The target was a cytochrome c domain-containing protein from Pseudomonadota: MKNLLKVAAVVLCCVGASARVYADAPALAVKNGDSEHSFTAAELLARPDNKSVSLTGTASGDIYRHKVEYRAVPLLALLGNHLDAHFDTVEVQATDGFVSEIPLSLVERGVHNGAVAWVAVEDPAHPWPALPNESASAGPFYLVWQFPERSGVSREQWPYKVARIALVESPDHRWPQLAVPATFAHDAGVKRGHDVFTVQCIACHKMNGGGAGAVGPDLGQPMNVTQYFKDAGLRALIRDPHQVRTWPEQRMIGFGPNVISDADIDALLKYLHAMASVSAGGARQSSSEQ

The starting design was an 85-residue minibinder: MMKREELLDEIREALPEYEIVDAEIFTVDEDKNIPVALAALRKGDKLYAGLIWIYEKDGEIKVDYFIFPGDAGEYLEILKKYMDN

Backbone model:
């Protein structure tokens, strides 16, 4: 079923000779309800509300671990004034399959002394540094946060190489596959683990087909990760995947106790185990009664 | 109850651009009997780690996989330490 996804990028073959003819400046798509607008870097750099935002490379989120001065536009300004209450989540899609699901309420707290979300725009005349172990920068569009500690912004809420931003329904509404199973509905540990997954894991990992991220393996299908990994192994990967080995292109970062506490890992593991009791999308034909 | 070589052949068919340098195959849960492979995969001069699931769906063998990006280094040995036999 998933084998077809390697449907080749046919355009690449043709474009070897003419890609540059098609390639205008990269564009950011922003969708709010039925409205979708495309912005070039030049257009965003020219906006009256574009500001210089200097970040010192906070360890919690910024991919650049040193001071960078960004030219940036407020995320709320890009989303516009007609925010449909039905859509309570900002979905931020990167070009590499990273898809962050950010509560709109988190973004809105920036108006009230919370963390402030900015869409940073790379100026081609003044490019950003290359990413660690890559030749490309975080550009052309990078979601960054001023004062991220004021709202507890997760590192997974700083997507770079952003291509699309959309207002959408919450993850639980869009993907019932993420929901805590009914038999665990009153288990506080499992519910806490679900919340940890939604903040820290969903951008890269699906669960039983739920979620939009595609950077890491689905944690629930074709098999639940707890069915072939020991809990100690999962804990080790979450804490410090670099204990294993440094990969030039490894994307899973370690989560220190100040980001995901030991109690949060315990809860996350409970959630992962609870989700093993649920067949993903019925494709596996689970016989469990829910 | 596929034998090791049959499982490796399914992997080769699903991932023809890679050479299997090493693979450890686990049979998870007797009732489900789904083989999971942790493989070292060569493509050109780079070595990758892969998680590979081999299972039957609708009478057809399916191979799903996730290939970790970048050179694998020692990743395979540490994953083996934490995977169920």

The site lay between target Ala214 and Glu249, where loops and short helical stretches presented a largely hydrophobic surface that included Pro217, Pro222, Met223, Tyr228, Phe229 and Trp247. The binder met it with its four strands, its second helix and the adjoining loops. Throughout, residues numbered above 200 are the target's and the rest are the binder's. All structures and changes in binding were computed predictions, and none was checked by experiment.

The first design carried p.Glu74Asp in the second helix, where the glutamate only grazed target Val244 and Arg245. In the prediction, the variant looked like neither a better nor a worse binder than its parent, the starting design. Asp74 brushed His242 instead, suggesting a position too peripheral for the shortening to matter, and the parent stayed.

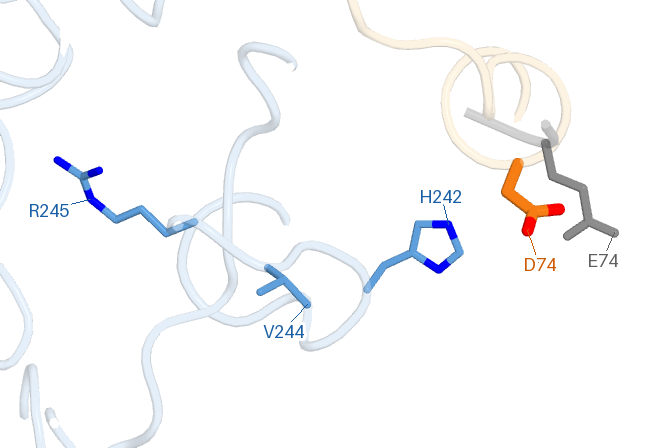
The p.Glu74Asp substitution, with the old side chain in gray, the new one in orange, and target His242, Val244 and Arg245 in blue. The close-ups each come from a single predicted structure, whose polar contacts are dashed; the text follows the consensus of the predictions, so the two can differ.

Next came p.Phe68Arg on the fourth strand, where the phenylalanine had no consistent partner. With it included, the binder was predicted to outbind the parent. Arg68 hydrogen-bonded to the backbone of target Ala214 and Val215, and the binder shifted, bringing Val36 onto Tyr228 and Leu79 onto Val244. A long hydrogen-bond donor probably made use of exposed loop backbone that a phenyl ring could not satisfy. This design became the parent.

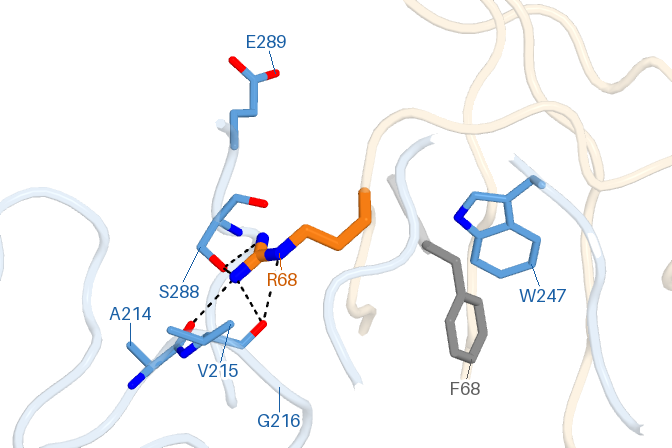
The p.Phe68Arg substitution, shown with target Ala214, Val215, Gly216 and Trp247.

The third design combined p.Asp64Tyr, p.Asp71Trp and p.Ala72Leu. Asp64, on the fourth strand, had rested on target Pro222, while in the following loop Asp71 skimmed Trp247 and Ala72 sat against it. With these applied, binding was expected to weaken. Tyr64 still met Pro222, Trp71 hardly reached Thr246, and Leu72 had no lasting contact. Losing the close fit on Trp247 may have hurt, but the three effects could not be separated, and none of the substitutions was kept.

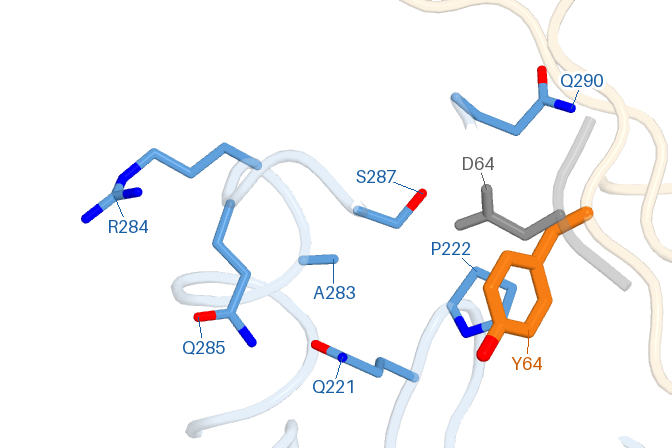
The p.Asp64Tyr substitution, with target residues including Gln221 and Pro222.

The substitution p.Ala72Lys then changed only the alanine lying against target Trp247. This variant looked like a far worse binder than the parent in the prediction. It could not be placed reliably on the target, so its contacts were unknown. Taken with the leucine result, it suggested that there was room beside the indole for only a small side chain. Ala72 stayed.

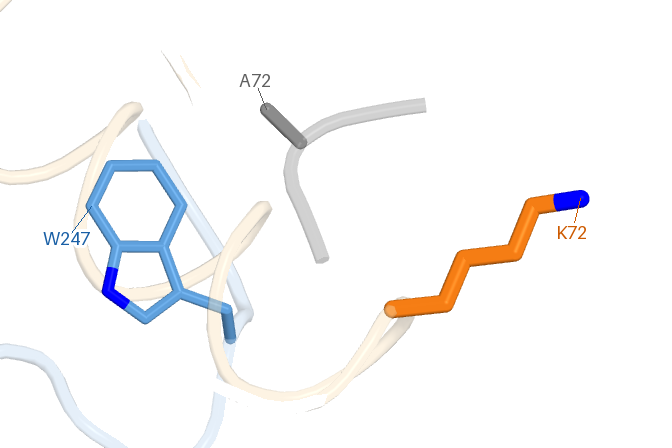
The p.Ala72Lys variant laid onto the parent's pose, beside target Trp247.

Near the binder's C terminus, p.Asp84Lys replaced a loop residue that leaned on target Tyr228 and shared a main-chain hydrogen bond with it. With the lysine present, the binder was expected to outperform the parent. Lys84 kept both interactions, added a hydrogen bond to the backbone of Thr226, and lay along Phe229 and Lys230, although Pro69 lost Glu249. Its methylene chain likely supplied packing while its amine reached a carbonyl. The substitution was carried forward.

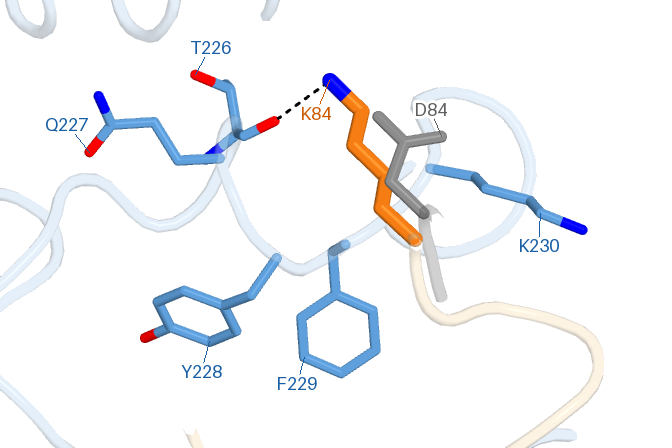
The p.Asp84Lys substitution beside target Thr226 through Lys230.

On the second strand, p.Ile34Gln altered a residue resting on target Met223. Once it was applied, the modelled interaction strengthened. Gln34 touched the same methionine, so the contacts did not explain the gain, though an amide may have suited a partly exposed position. This design became the parent.

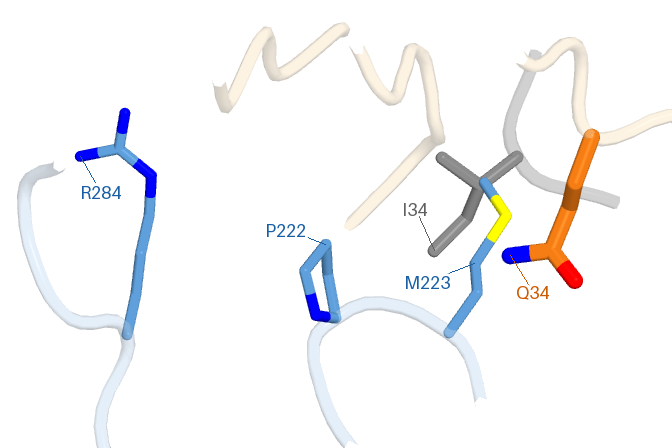
The p.Ile34Gln substitution, shown with target Pro222, Met223 and Arg284.

The following design, p.Lys84Asp, restored aspartate where the lysine had spanned target Thr226, Tyr228, Phe229 and Lys230. It looked like a worse binder than the parent in the calculation. Asp84 held only the Tyr228 interactions, and contacts gained by Pro69, Ile78 and Tyr82 apparently did not compensate. Both directions of the exchange thus favored the lysine, which was retained.

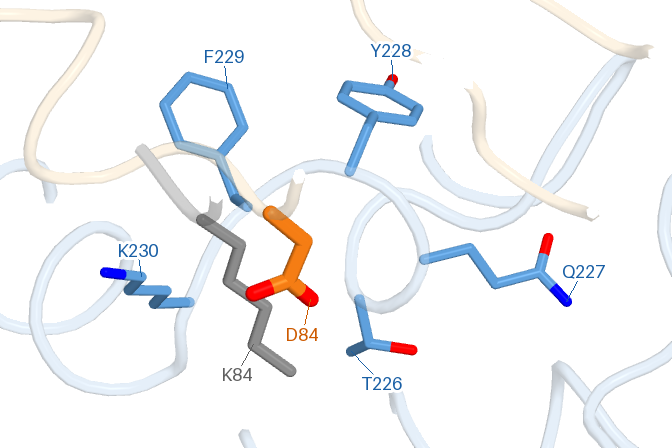
The p.Lys84Asp substitution beside target Thr226 through Lys230.

On the third strand, p.Leu51Tyr replaced a leucine nestled against target Pro217 and Tyr228. With the tyrosine included, the binder was predicted to underperform the parent. Tyr51 left both partners and met Phe229 instead, probably because the longer, rigid ring did not fit the space the leucine had filled. Leu51 was kept.

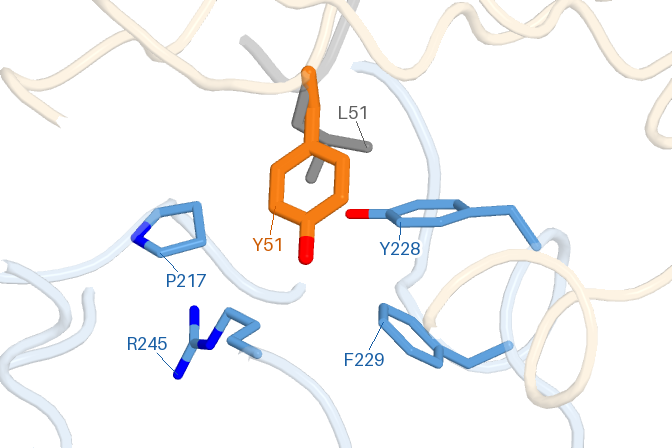
The p.Leu51Tyr substitution among target Pro217, Tyr228, Phe229 and Arg245.

The ninth design joined p.Pro35Tyr, p.Arg68Gln and p.Tyr82Phe. Pro35, on the second strand, had only grazed target Met223, and Arg68 had bonded to the Ala214 and Val215 backbone and touched Gln290. Tyr82, in the second helix, had covered Phe229, Gly233, Ala236 and Val244, with a main-chain bond to Lys230. With all three applied, binding was expected to strengthen. Tyr35 remained marginal, Gln68 hydrogen-bonded to Arg245, and Phe82 kept Gly233, Val244 and the Lys230 bond. Binder Trp53 also gained a hydrogen bond to Tyr228. The rearranged polar contacts may have helped, but no single substitution could be credited, and all three passed into the new parent.

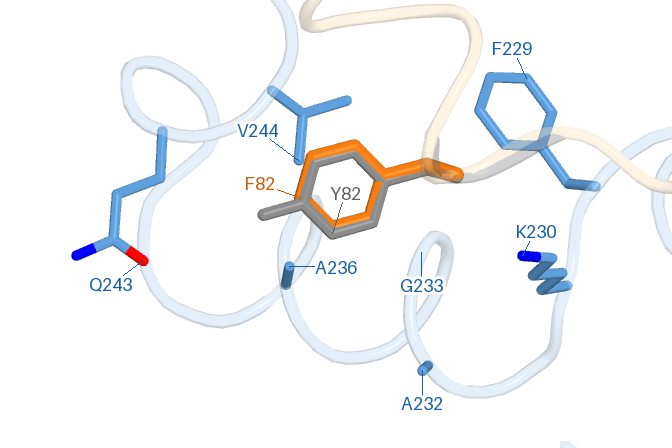
The p.Tyr82Phe substitution, with target residues including Phe229, Lys230, Gly233, Ala236 and Val244.

In the second helix, p.Ile78Thr changed a residue lying against target Thr246. The modelled variant looked no better and no worse a binder than the parent. Thr78 met Val244 and Phe82 picked up Ala232, while Gln68 lost its bond to Arg245 and Tyr75 lost Trp247. The gains and losses may have roughly cancelled, and the parent stood.

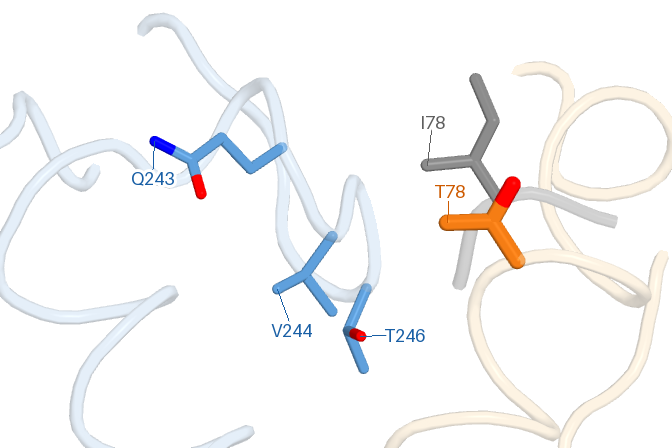
The p.Ile78Thr substitution, shown with target Gln243, Val244 and Thr246.

One turn away, p.Tyr75Asn replaced a ring that lay on target Thr246 and Trp247. With it included, the binder was predicted to track the parent closely. Asn75 touched Arg245, Thr246 and Trp247 and hydrogen-bonded to both the backbone and side chain of Thr246. Pro69, Ile78 and Phe82 gained contacts, while Gln68 again lost Arg245. Polar bonds seemed able to stand in for aromatic packing here, but the substitution was not adopted.

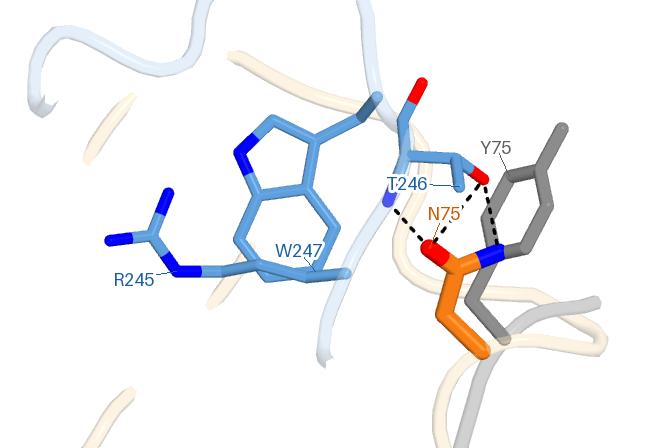
The p.Tyr75Asn substitution beside target Arg245, Thr246 and Trp247.

Back on the fourth strand, p.Asp64Gly removed the side chain resting on target Pro222. When it was applied, computed binding persisted essentially unchanged. Gly64 made no regular contact and Tyr55 slipped off Met223, so neither interaction appeared to contribute much. The parent kept Asp64.

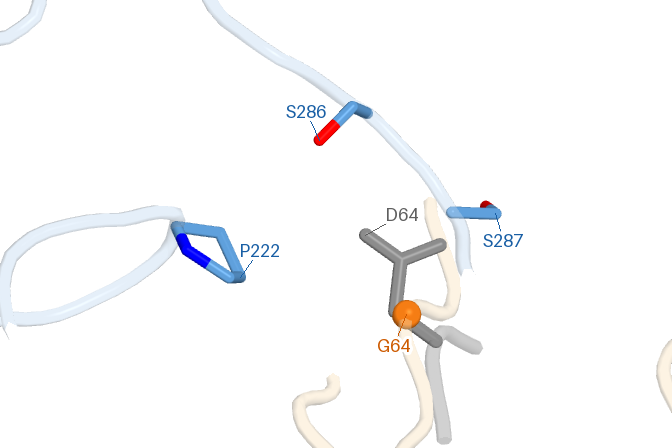
The p.Asp64Gly substitution, shown with target Pro222, Ser286 and Ser287.

The substitution p.Lys81His changed a residue of the second helix whose backbone hydrogen-bonded to target Lys230. In the prediction, this variant looked about as good a binder as the parent. His81 made the same bond, presumably because it did not depend on the side chain, and the parent was unchanged.

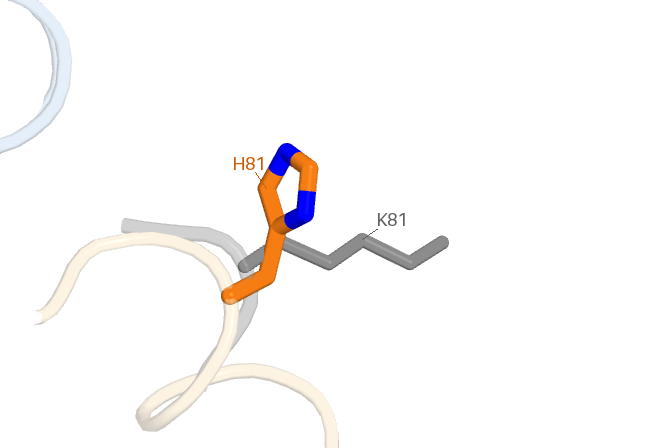
The p.Lys81His substitution, with no target residue near enough to be drawn.

Another design combined p.Phe66Met, p.Leu79Phe and p.Phe82Val. Phe66, on the fourth strand, had covered target Val215, Gly216 and Pro217. In the helix, Leu79 had bridged Phe229, Val244 and Trp247, and Phe82 had met Gly233 and Val244 while bonding to Lys230. With these included, the binder was predicted to fall short of the parent. Met66 lost Val215, Phe79 found no stable partner, and Val82 traded Val244 for Phe229. The binder shifted, gaining contacts through Phe26, Gln68 and Pro69 but pulling Leu51 off Pro217 and Tyr228, and Tyr55 off Met223. Reshaping three hydrophobic residues at once probably spoiled the fit, though none could be blamed alone, and the design was set aside.

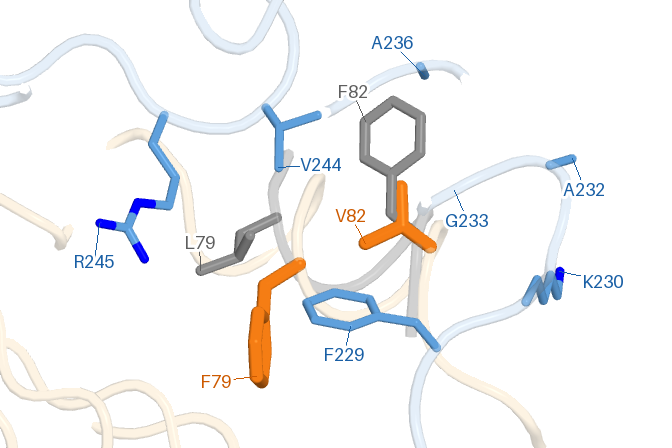
The p.Phe82Val and p.Leu79Phe substitutions, with target residues including Phe229, Lys230, Gly233 and Val244.

The best design overall was the ninth, predicted to bind far better than the start and modelled with a confident interface. It differed from the start by p.Ile34Gln, p.Pro35Tyr, p.Phe68Gln, p.Tyr82Phe and p.Asp84Lys: MMKREELLDEIREALPEYEIVDAEIFTVDEDKNQYVALAALRKGDKLYAGLIWIYEKDGEIKVDYFIQPGDAGEYLEILKKFMKN

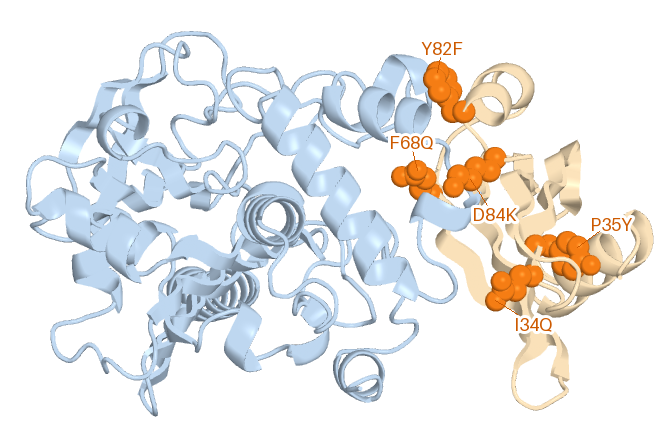
The final complex, with the target in pale blue, the binder in pale orange, and side chains that differ from the start as orange spheres.

The predictions favored a closely fitted hydrophobic center. On the binder's sheet, Leu51, Trp53, Tyr55 and Phe66 covered target Pro217, Pro222, Met223 and Tyr228, while Leu79, an aromatic residue at 82 and Met83 covered the patch around Phe229 and Val244. Around that center they favored long polar side chains: glutamine at 34, a hydrogen-bond donor such as arginine or glutamine at 68, and lysine at 84, alongside main-chain bonds to Tyr228 and Lys230. Positions 64, 74, 75, 78 and 81 each tolerated a single substitution without predicted gain. The changes to avoid were tyrosine at 51, aspartate at 84, the joint reshaping of 66, 79 and 82, and above all a long, charged residue at 72, where the predictions preferred a small alanine against target Trp247.